Target, acyl carrier protein from Gammaproteobacteria: MSTDTAMSASTSTGTSTDTPVSREAIFAQVRKILVELFEIDAGDIHPEARLYEDLDIDSIDAVDLVVELKQFTGRRVNPEDFKSVRSINDVVTAVERLMQR

Starting minibinder: SLFDKYLDYPVGQPLDFLLVFQKLGPDPKSNLTPEELEELAEKLRPFLEKKLEEEAGGPPSEEELQELMARIADENAKEIIAIMREFRERR

Structure prediction before any mutation:
């Protein structure tokens, strides 16, 4: 005998206005790049992780990361866009700003 | 400074980004001095000049050169970064 059990699918239907990339999507892409390019353990990559102090990303590595982010966003990137970046969260914020303008 | 001279045109955006990240102070061991940055720019010059000759149809105007060098630096960013890494390893 079947009961009337309503099954909730966890399928999310996104609101489709502009196609903004979420901070979560940007973070996932940054993490992917860091793992693939620098072989950093994915478990060490969290928003508060500092690029040099926690992840051993030096200044040249940071340039390499920016090149990959430029390819991801398809946007022009200027050095001024990254002048305050120290942590993963700072990277995500910088990318978010690029995608807004 | 390096970025106030025409040497910045041949080396392009990757060197500009390197300077920005060095100013943040995340890694004093990897930081290049102003003298070392000049040496790196001179090491990059032959590579960039060769790319310029390959892509230019003749002598460019000053404005055309700036745009062409920016495109060359962007198209060759990974190779420029590899040269930067090799330069630092010998330091």
């Amino acid at each position: 005998m079947s009961t009337d059990t309503a099954m909730s699918a966890s399928t999310s239907t996104g609101t489709s206005t502009d196609t903004p990339v979420s901070r979560e999507a940007i973070f996932a892409q940054v993490r992917k790049i860091l793992v693939e390019l620098f072989e950093i353990d994915a478990g060490d990559i969290h928003p508060e992780a500092r690029l040099y102090e926690d992840l051993d990303i030096d200044s040249i590595d940071a340039v390499d990361l920016v090149v990959e982010l430029k390819q991801f966003t398809g946007r022009r990137v200027n050095p001024e866009d990254f002048k305050s970046v120290r942590s993963i969260n700072d990277v995500v914020t910088a990318v978010e700003r690029l995608m807004q303008r | 400074s390096l970025f106030d001279k025409y040497l910045d045109y041949p080396v392009g955006q990757p060197l500009d980004f390197l300077l920005v990240f060095q100013k943040l102070g995340p890694d004093p061991k990897s930081n290049l001095t102003p003298e070392e940055l000049e040496e790196l720019a001179e090491k990059l010059r032959p590579f960039l000049e060769k790319k310029l000759e390959e892509e230019a149809g003749g002598p460019p105007s000053e404005e055309e050169l700036q745009e062409l060098m920016a495109r060359i630096a962007d198209e060759n960013a990974k190779e420029i970064i590899a040269i930067m890494r090799e330069f630092r390893e010998r330091r």

The target site combined a nonpolar patch (Ile60, Val63, Val66, Val67, Pro79, Phe82) with acidic neighbors (Asp56, Asp58, Asp61, Asp64, Glu68). The binder met it with helices 1 and 3 and the loop after helix 1. All mutations were in the binder, and the baseline was the best design at each point. Binding was never measured; every structure and outcome here was computed.

## Mutant 1

Of the starting design and the Gly25→Asp, Asp27→Arg mutant, the mutant was predicted to bind better. In the loop, Asp25 gained packing against target Tyr52. Arg27 traded the aspartate's hydrogen bond to Tyr52 for bonds to the backbone of target Tyr52 and Ile57, and formed a salt bridge with target Asp56. A positive charge plausibly suited this acidic edge, although neither mutation was isolated. Both were carried forward.

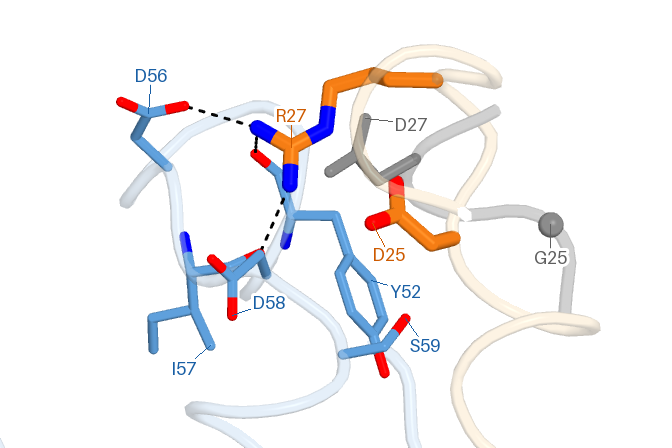
Asp27→Arg and Gly25→Asp near target Tyr52, Asp56 and Ile57, with old side chains gray, new ones orange and target residues blue. In every panel, a dashed line is a polar contact in that particular model; only those that persist from model to model count as bonds in the text.

## Mutant 2

Under Phe17→Ser, Leu18→Phe and Arg85→Glu, the interface was predicted to become far weaker. No reliable complex emerged. Phe17 had covered target Val63, Val66 and Pro79, Leu18 had met target Ile60, and Arg85 had paired with target Asp61 and Asp64. Lost nonpolar cover, crowding and charge repulsion were all possible causes.

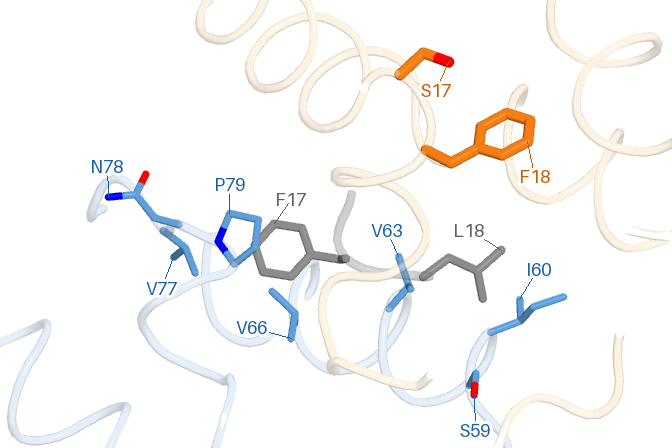
Phe17→Ser and Leu18→Phe, overlaid on the earlier design's pose, near target Ile60, Val63, Val66 and Pro79.

## Mutant 3

After Leu24→His and Ile81→Val, the binder was expected to bind more loosely. At the end of helix 1, His24 added hydrogen bonds to target Arg86 and the Lys83 backbone but lost leucine's contact with target Tyr52. In helix 3, the shorter Val81 still touched target Asp64 but no longer reached Val63 or Val67. The polar gains apparently did not repay the lost packing.

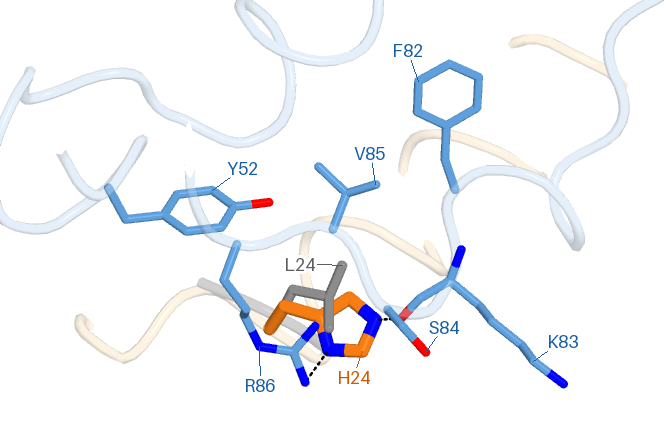
Leu24→His near target Tyr52, Lys83 and Arg86.

## Mutant 4

The computed verdict on Leu24→Ile with Met84→Val was reduced binding. Ile24 retained target Tyr52 and Lys83 and added Arg86, while Val84 rested against target Ile60, which methionine had only grazed. These contacts did not explain the decline.

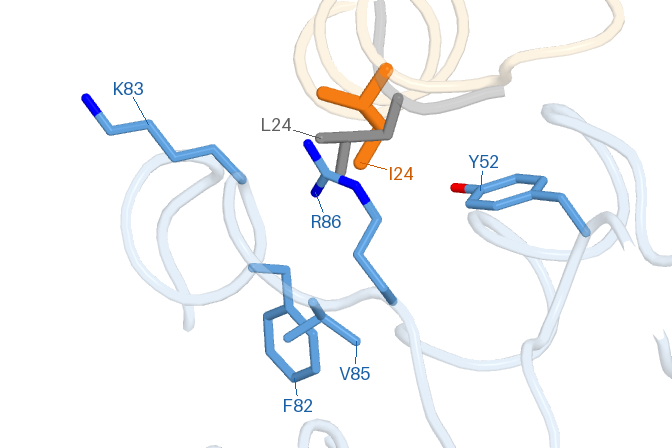
Leu24→Ile near target Tyr52, Lys83 and Arg86.

## Mutant 5

With Val20→Ile, Ala70→Glu and Ile81→Val in place, predicted binding was about the same. Ile20 lost target Pro79, Val81 lost target Val63 and Val67, and binder Phe17 also left Val63. Glu70, at a previously unengaged position, formed a salt bridge with target Arg76 that may have offset these losses. The baseline was retained.

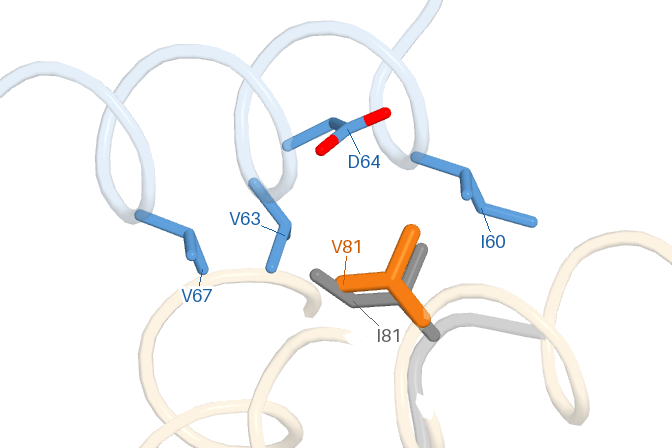
Ile81→Val near target Val63, Asp64 and Val67.

## Mutant 6

Between the baseline and the Asp16→Leu, Phe17→Tyr, Asp25→Glu mutant, the baseline was by far the better predicted binder. Each new residue kept its predecessor's partners, and Tyr17 added a hydrogen bond to the target Val77 backbone. However, backbone-mediated bonds from binder Phe21 and Gln22 to target Ser59, and from Arg27 to target Tyr52, disappeared. The binder may have shifted, but the size of the drop was not explained.

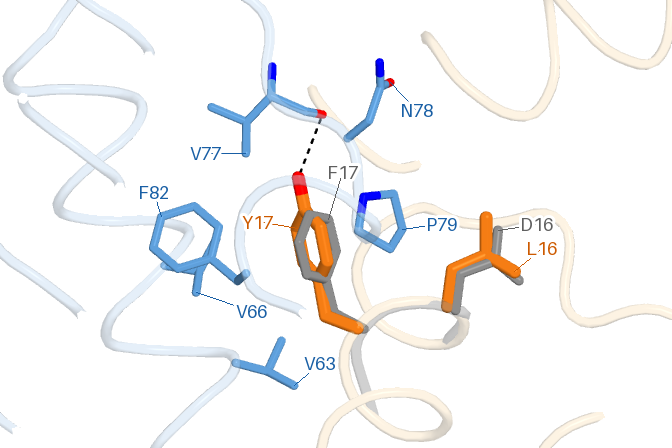
Phe17→Tyr and Asp16→Leu near target Val63, Val66, Val77 and Pro79.

## Mutant 7

Pro14→Tyr, Phe17→Leu and Ala77→Tyr were predicted to strengthen the interface. Pro14 had only brushed target Val63, whereas Tyr14 lay against target Val67. Tyr77 extended alanine's Val67 contact to target Glu68 and Gln71 and hydrogen-bonded to Glu68. Leu17 kept target Val63, Val66 and Pro79 while releasing Val77 and Asn78.

Nearby, binder Gln13 bonded to the target Val77 backbone, Val20 reached target Phe82, and the Phe21 backbone switched its bond from target Ser59 to Tyr52. Broader cover around Val67 may have helped, though no single mutation could be credited. All three entered the baseline.

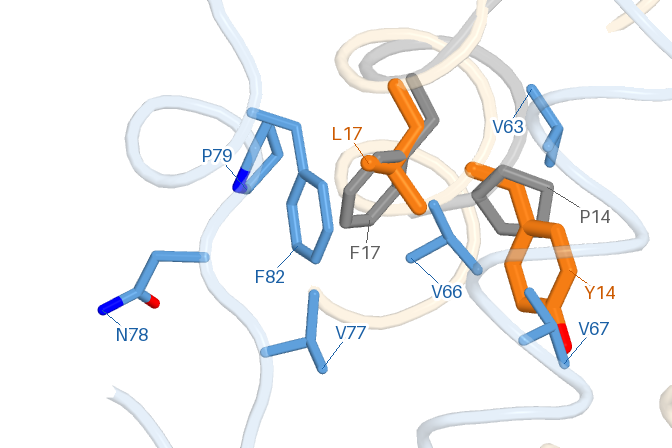
Phe17→Leu and Pro14→Tyr near target Val63, Val66, Val67 and Pro79.

## Mutant 8

After Leu24→His, Tyr77→Gly and Ile81→Val, the binder was expected to bind much as before. Gly77 gave up nearly all of tyrosine's contacts, while Val81 held target Val63 and Asp64. His24 bonded to the target Lys83 backbone, and new bonds from binder Gln22 and Asp25 to target Ser59 possibly compensated. The baseline stood.

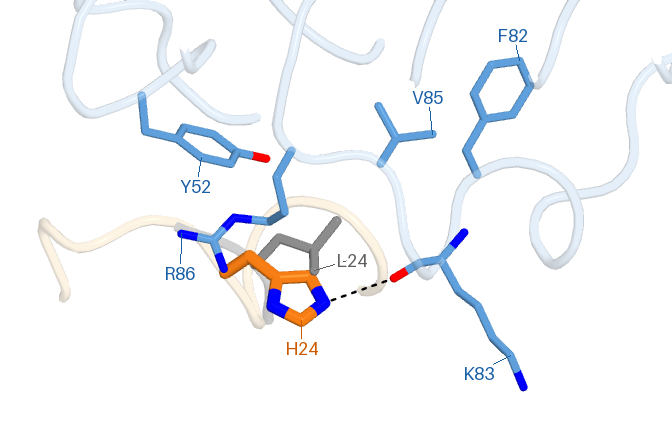
Leu24→His near target Tyr52, Lys83 and Arg86.

## Mutant 9

For Phe21→Ile with Leu24→Asp, the prediction was reduced binding. Phe21 had spanned target Tyr52, Ser59, Ala62, Val63, Val66 and Phe82; isoleucine lost Tyr52, Val66 and Phe82. Asp24 gained a salt bridge with target Arg86 and a bond to the Ser84 backbone, which seemingly could not replace a large ring in this nonpolar hollow.

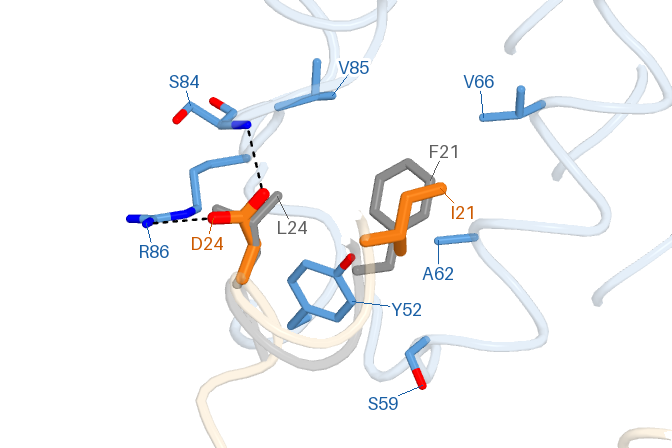
Phe21→Ile and Leu24→Asp near target Tyr52, Val66, Ser84 and Arg86.

## Mutant 10

Carrying Val20→Ile and Leu24→His, the binder was modelled to bind about equally well. Ile20 kept target Pro79 and Lys83 but lost Phe82. His24 hydrogen-bonded to target Arg86 and the Lys83 backbone, and binder Phe21 reached target Val85. Gains and losses appeared to balance, and neither mutation was kept.

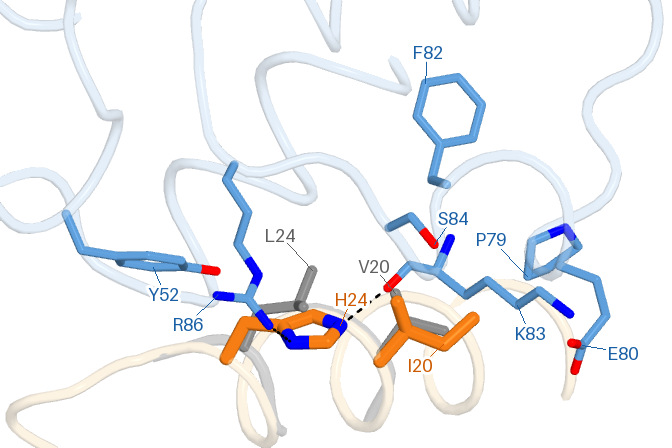
Leu24→His and Val20→Ile near target Pro79, Phe82, Lys83 and Arg86.

## Mutant 11

Of the baseline and the Leu24→His, Tyr77→Gly mutant, the prediction favored the baseline. His24 bonded to target Arg86 but left Lys83, and Gly77 lost target Glu68 and Gln71 and scarcely met Val67. The extra Ser59 bonds of mutant 8 did not appear, which might account for the different result.

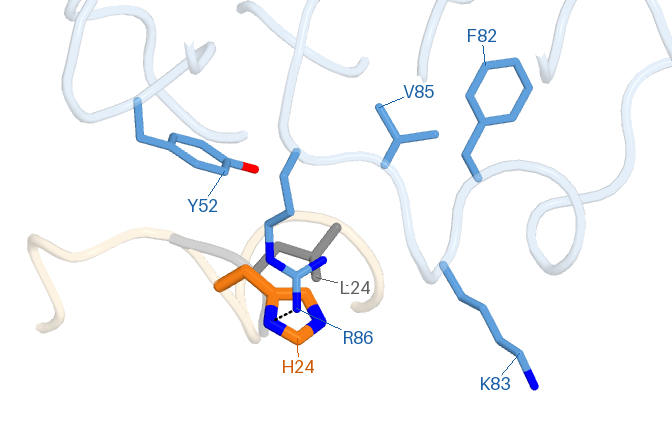
Leu24→His near target Tyr52, Lys83 and Arg86.

## Mutant 12

Under Leu24→His and Ile81→Val, now on the baseline containing Tyr77, the modelled interface became weaker. His24 bonded to target Arg86 but lost Lys83, and Val81 lost target Val63. Binder Asp25 gained a bond to the target Ser59 backbone, yet the pair fared as it had in mutant 3.

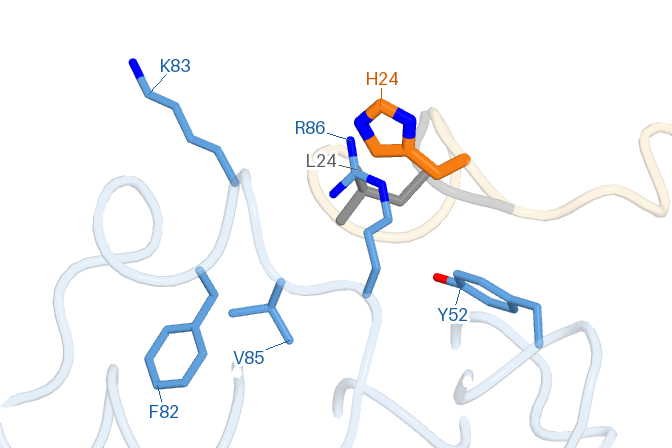
Leu24→His near target Lys83 and Arg86.

## Mutant 13

After Val20→Ile, Leu65→Ala and Tyr77→Gly, predicted binding remained roughly as before. Ile20 lost target Phe82, Gly77 shed the tyrosine's contacts, and position 65 stayed clear of the target. Binder Ile81 picked up target Val67, perhaps covering for the missing ring. Tyr77 thus appeared dispensable in some combinations, but the baseline was kept.

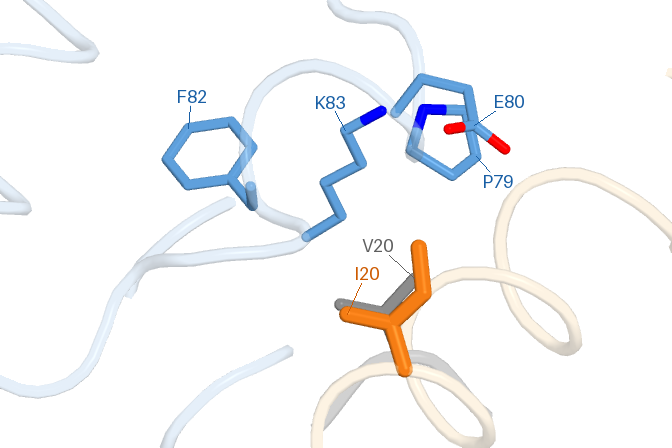
Val20→Ile near target Pro79, Phe82 and Lys83.

## Mutant 14

The computed verdict on Tyr9→Ala, Leu18→Gly and Ile81→Val was sharply reduced binding. The mutant could not be placed reliably on the target. Tyr9 had hydrogen-bonded to target Arg76, and Leu18 had covered target Ser59, Ile60 and Val63. Glycine would remove that cover and could destabilize helix 1, although its effect was not isolated.

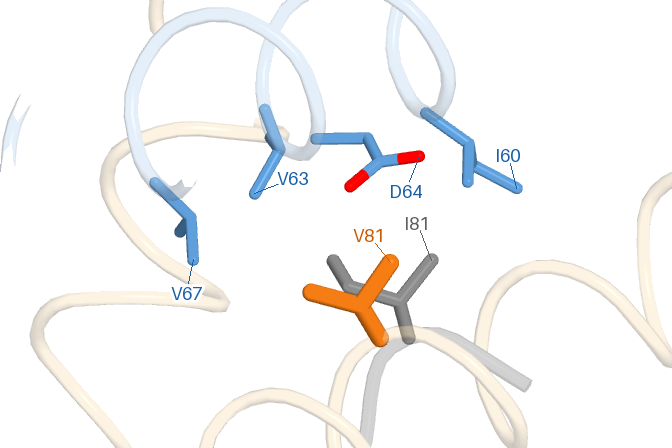
Ile81→Val near target Ile60, Val63 and Asp64.

## Mutant 15

With Val20→Pro, Leu24→Trp and Arg27→Val in place, the binder was predicted to bind far worse. Trp24 spread across target Leu51, Tyr52, Ala62 and Arg86, but Pro20 lost target Pro79 and Phe82, and Val27 made no lasting contact. Proline lacks the amide hydrogen a helix needs and may have distorted helix 1.

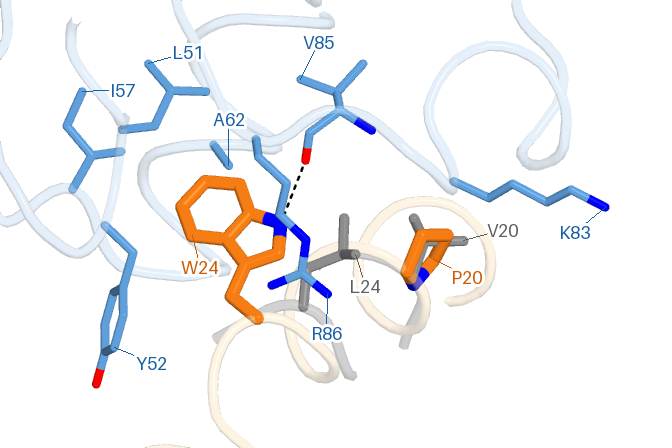
Leu24→Trp and Val20→Pro near target Leu51, Tyr52, Lys83 and Arg86.

## Mutant 16

Between the baseline and the Lys51→Ser, Ile81→Val mutant, the baseline was predicted to bind much better. Val81 lost target Val63, while position 51, in helix 2, engaged the target in neither design. New contacts appeared elsewhere, including binder Met84 on target Ile60. The interface did not account for so large a decline; an effect on the binder's own fold was possible.

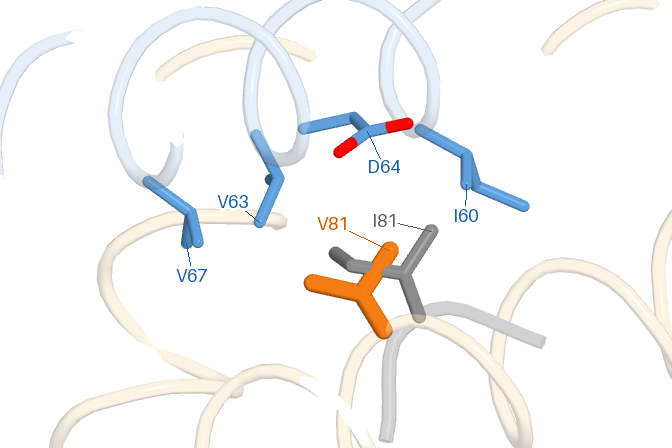
Ile81→Val near target Ile60, Val63 and Asp64.

## Mutant 17

Val20→Gln, Ile81→Met and Arg85→Tyr were predicted to weaken the interface. Gln20 lost target Phe82, and Met81 kept isoleucine's partners. Tyr85 replaced arginine's salt bridges to target Asp61 and Asp64 with hydrogen bonds. A neutral side chain probably complemented this acidic pair less well.

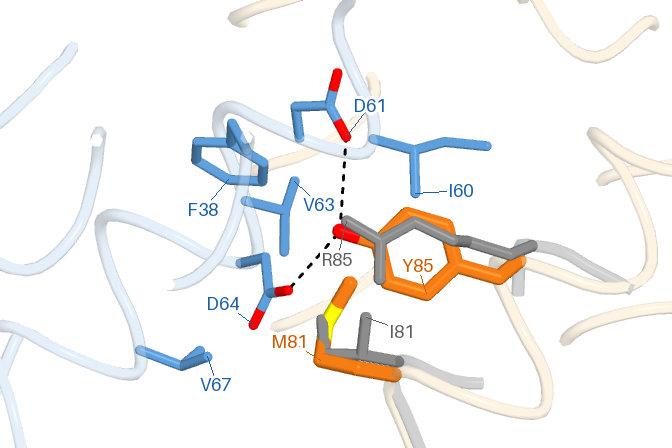
Arg85→Tyr and Ile81→Met near target Asp61, Val63 and Asp64.

## Mutant 18

After Arg27→Lys and Arg88→Lys, the binder was expected to bind about as tightly. Lys88 preserved the salt bridge with target Asp58 and the packing on Ile60. Lys27 lost arginine's contacts, while the backbones of binder Phe21 and Gln22 regained bonds to target Ser59. Arginine seemed replaceable when positive charge remained, but the baseline was retained.

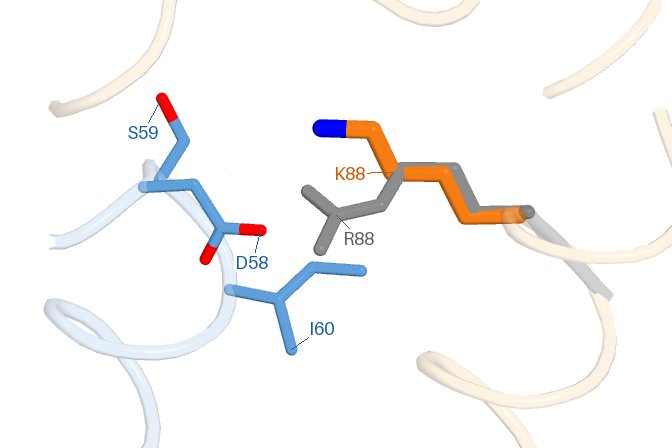
Arg88→Lys near target Asp58, Ser59 and Ile60.

## Mutant 19

For Gln22→Phe with Pro26→Lys, the prediction was greatly reduced binding. No dependable binding arrangement was found. Gln22 had lightly touched target Ser59, and Pro26 had rested on target Tyr52 and Glu53. A bulky ring may have crowded Ser59, or the loop may have needed proline's rigidity.

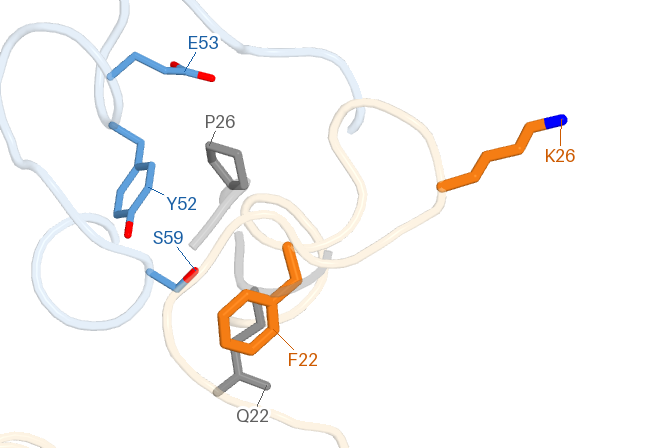
Gln22→Phe and Pro26→Lys near target Tyr52, Glu53 and Ser59.

## Final design and target preferences

The best design was mutant 7, which carried Pro14→Tyr, Phe17→Leu, Gly25→Asp, Asp27→Arg and Ala77→Tyr. Its interface was modelled with confidence, and it was predicted to bind far better than the starting design.

Final sequence: SLFDKYLDYPVGQYLDLLLVFQKLDPRPKSNLTPEELEELAEKLRPFLEKKLEEEAGGPPSEEELQELMARIADENYKEIIAIMREFRERR

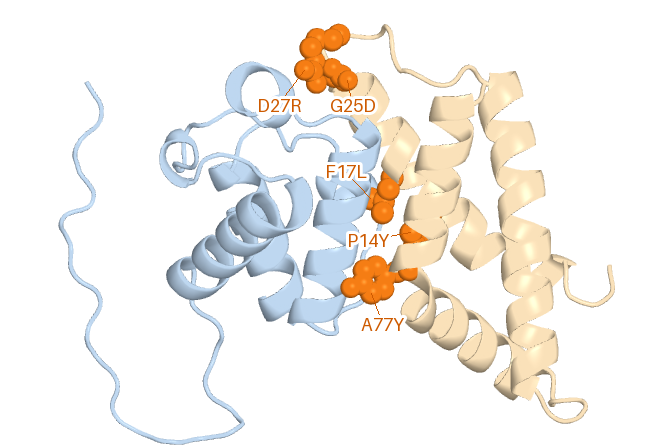
The final complex, with the target pale blue, the binder pale orange and side chains differing from the start as orange spheres.

Because mutations were always combined, preferences at single positions remained inferences. The predictions favored a nonpolar binder face of Leu17, Leu18, Val20, Phe21 and Ile81 over target Ile60, Val63, Val66, Pro79 and Phe82, with a large aromatic ring at 21. Tyrosines at 14 and 77 extended this face over target Val67, though Tyr77 was sometimes dispensable. No replacement for binder Leu24 or Ile81 appeared in an improved design.

At the acidic rim, the predictions favored positive binder residues: Arg85 opposite target Asp61 and Asp64, arginine or lysine at 88 opposite Asp58, and Arg27 near Asp56, where lysine was tolerated. Binder Asp25 and Pro26 held the loop against target Tyr52. Combinations that put glycine or proline within helix 1, removed the positive charge at 85, or replaced Gln22 and Pro26 were disfavored, and added hydrogen bonds did not reliably make up for lost nonpolar packing.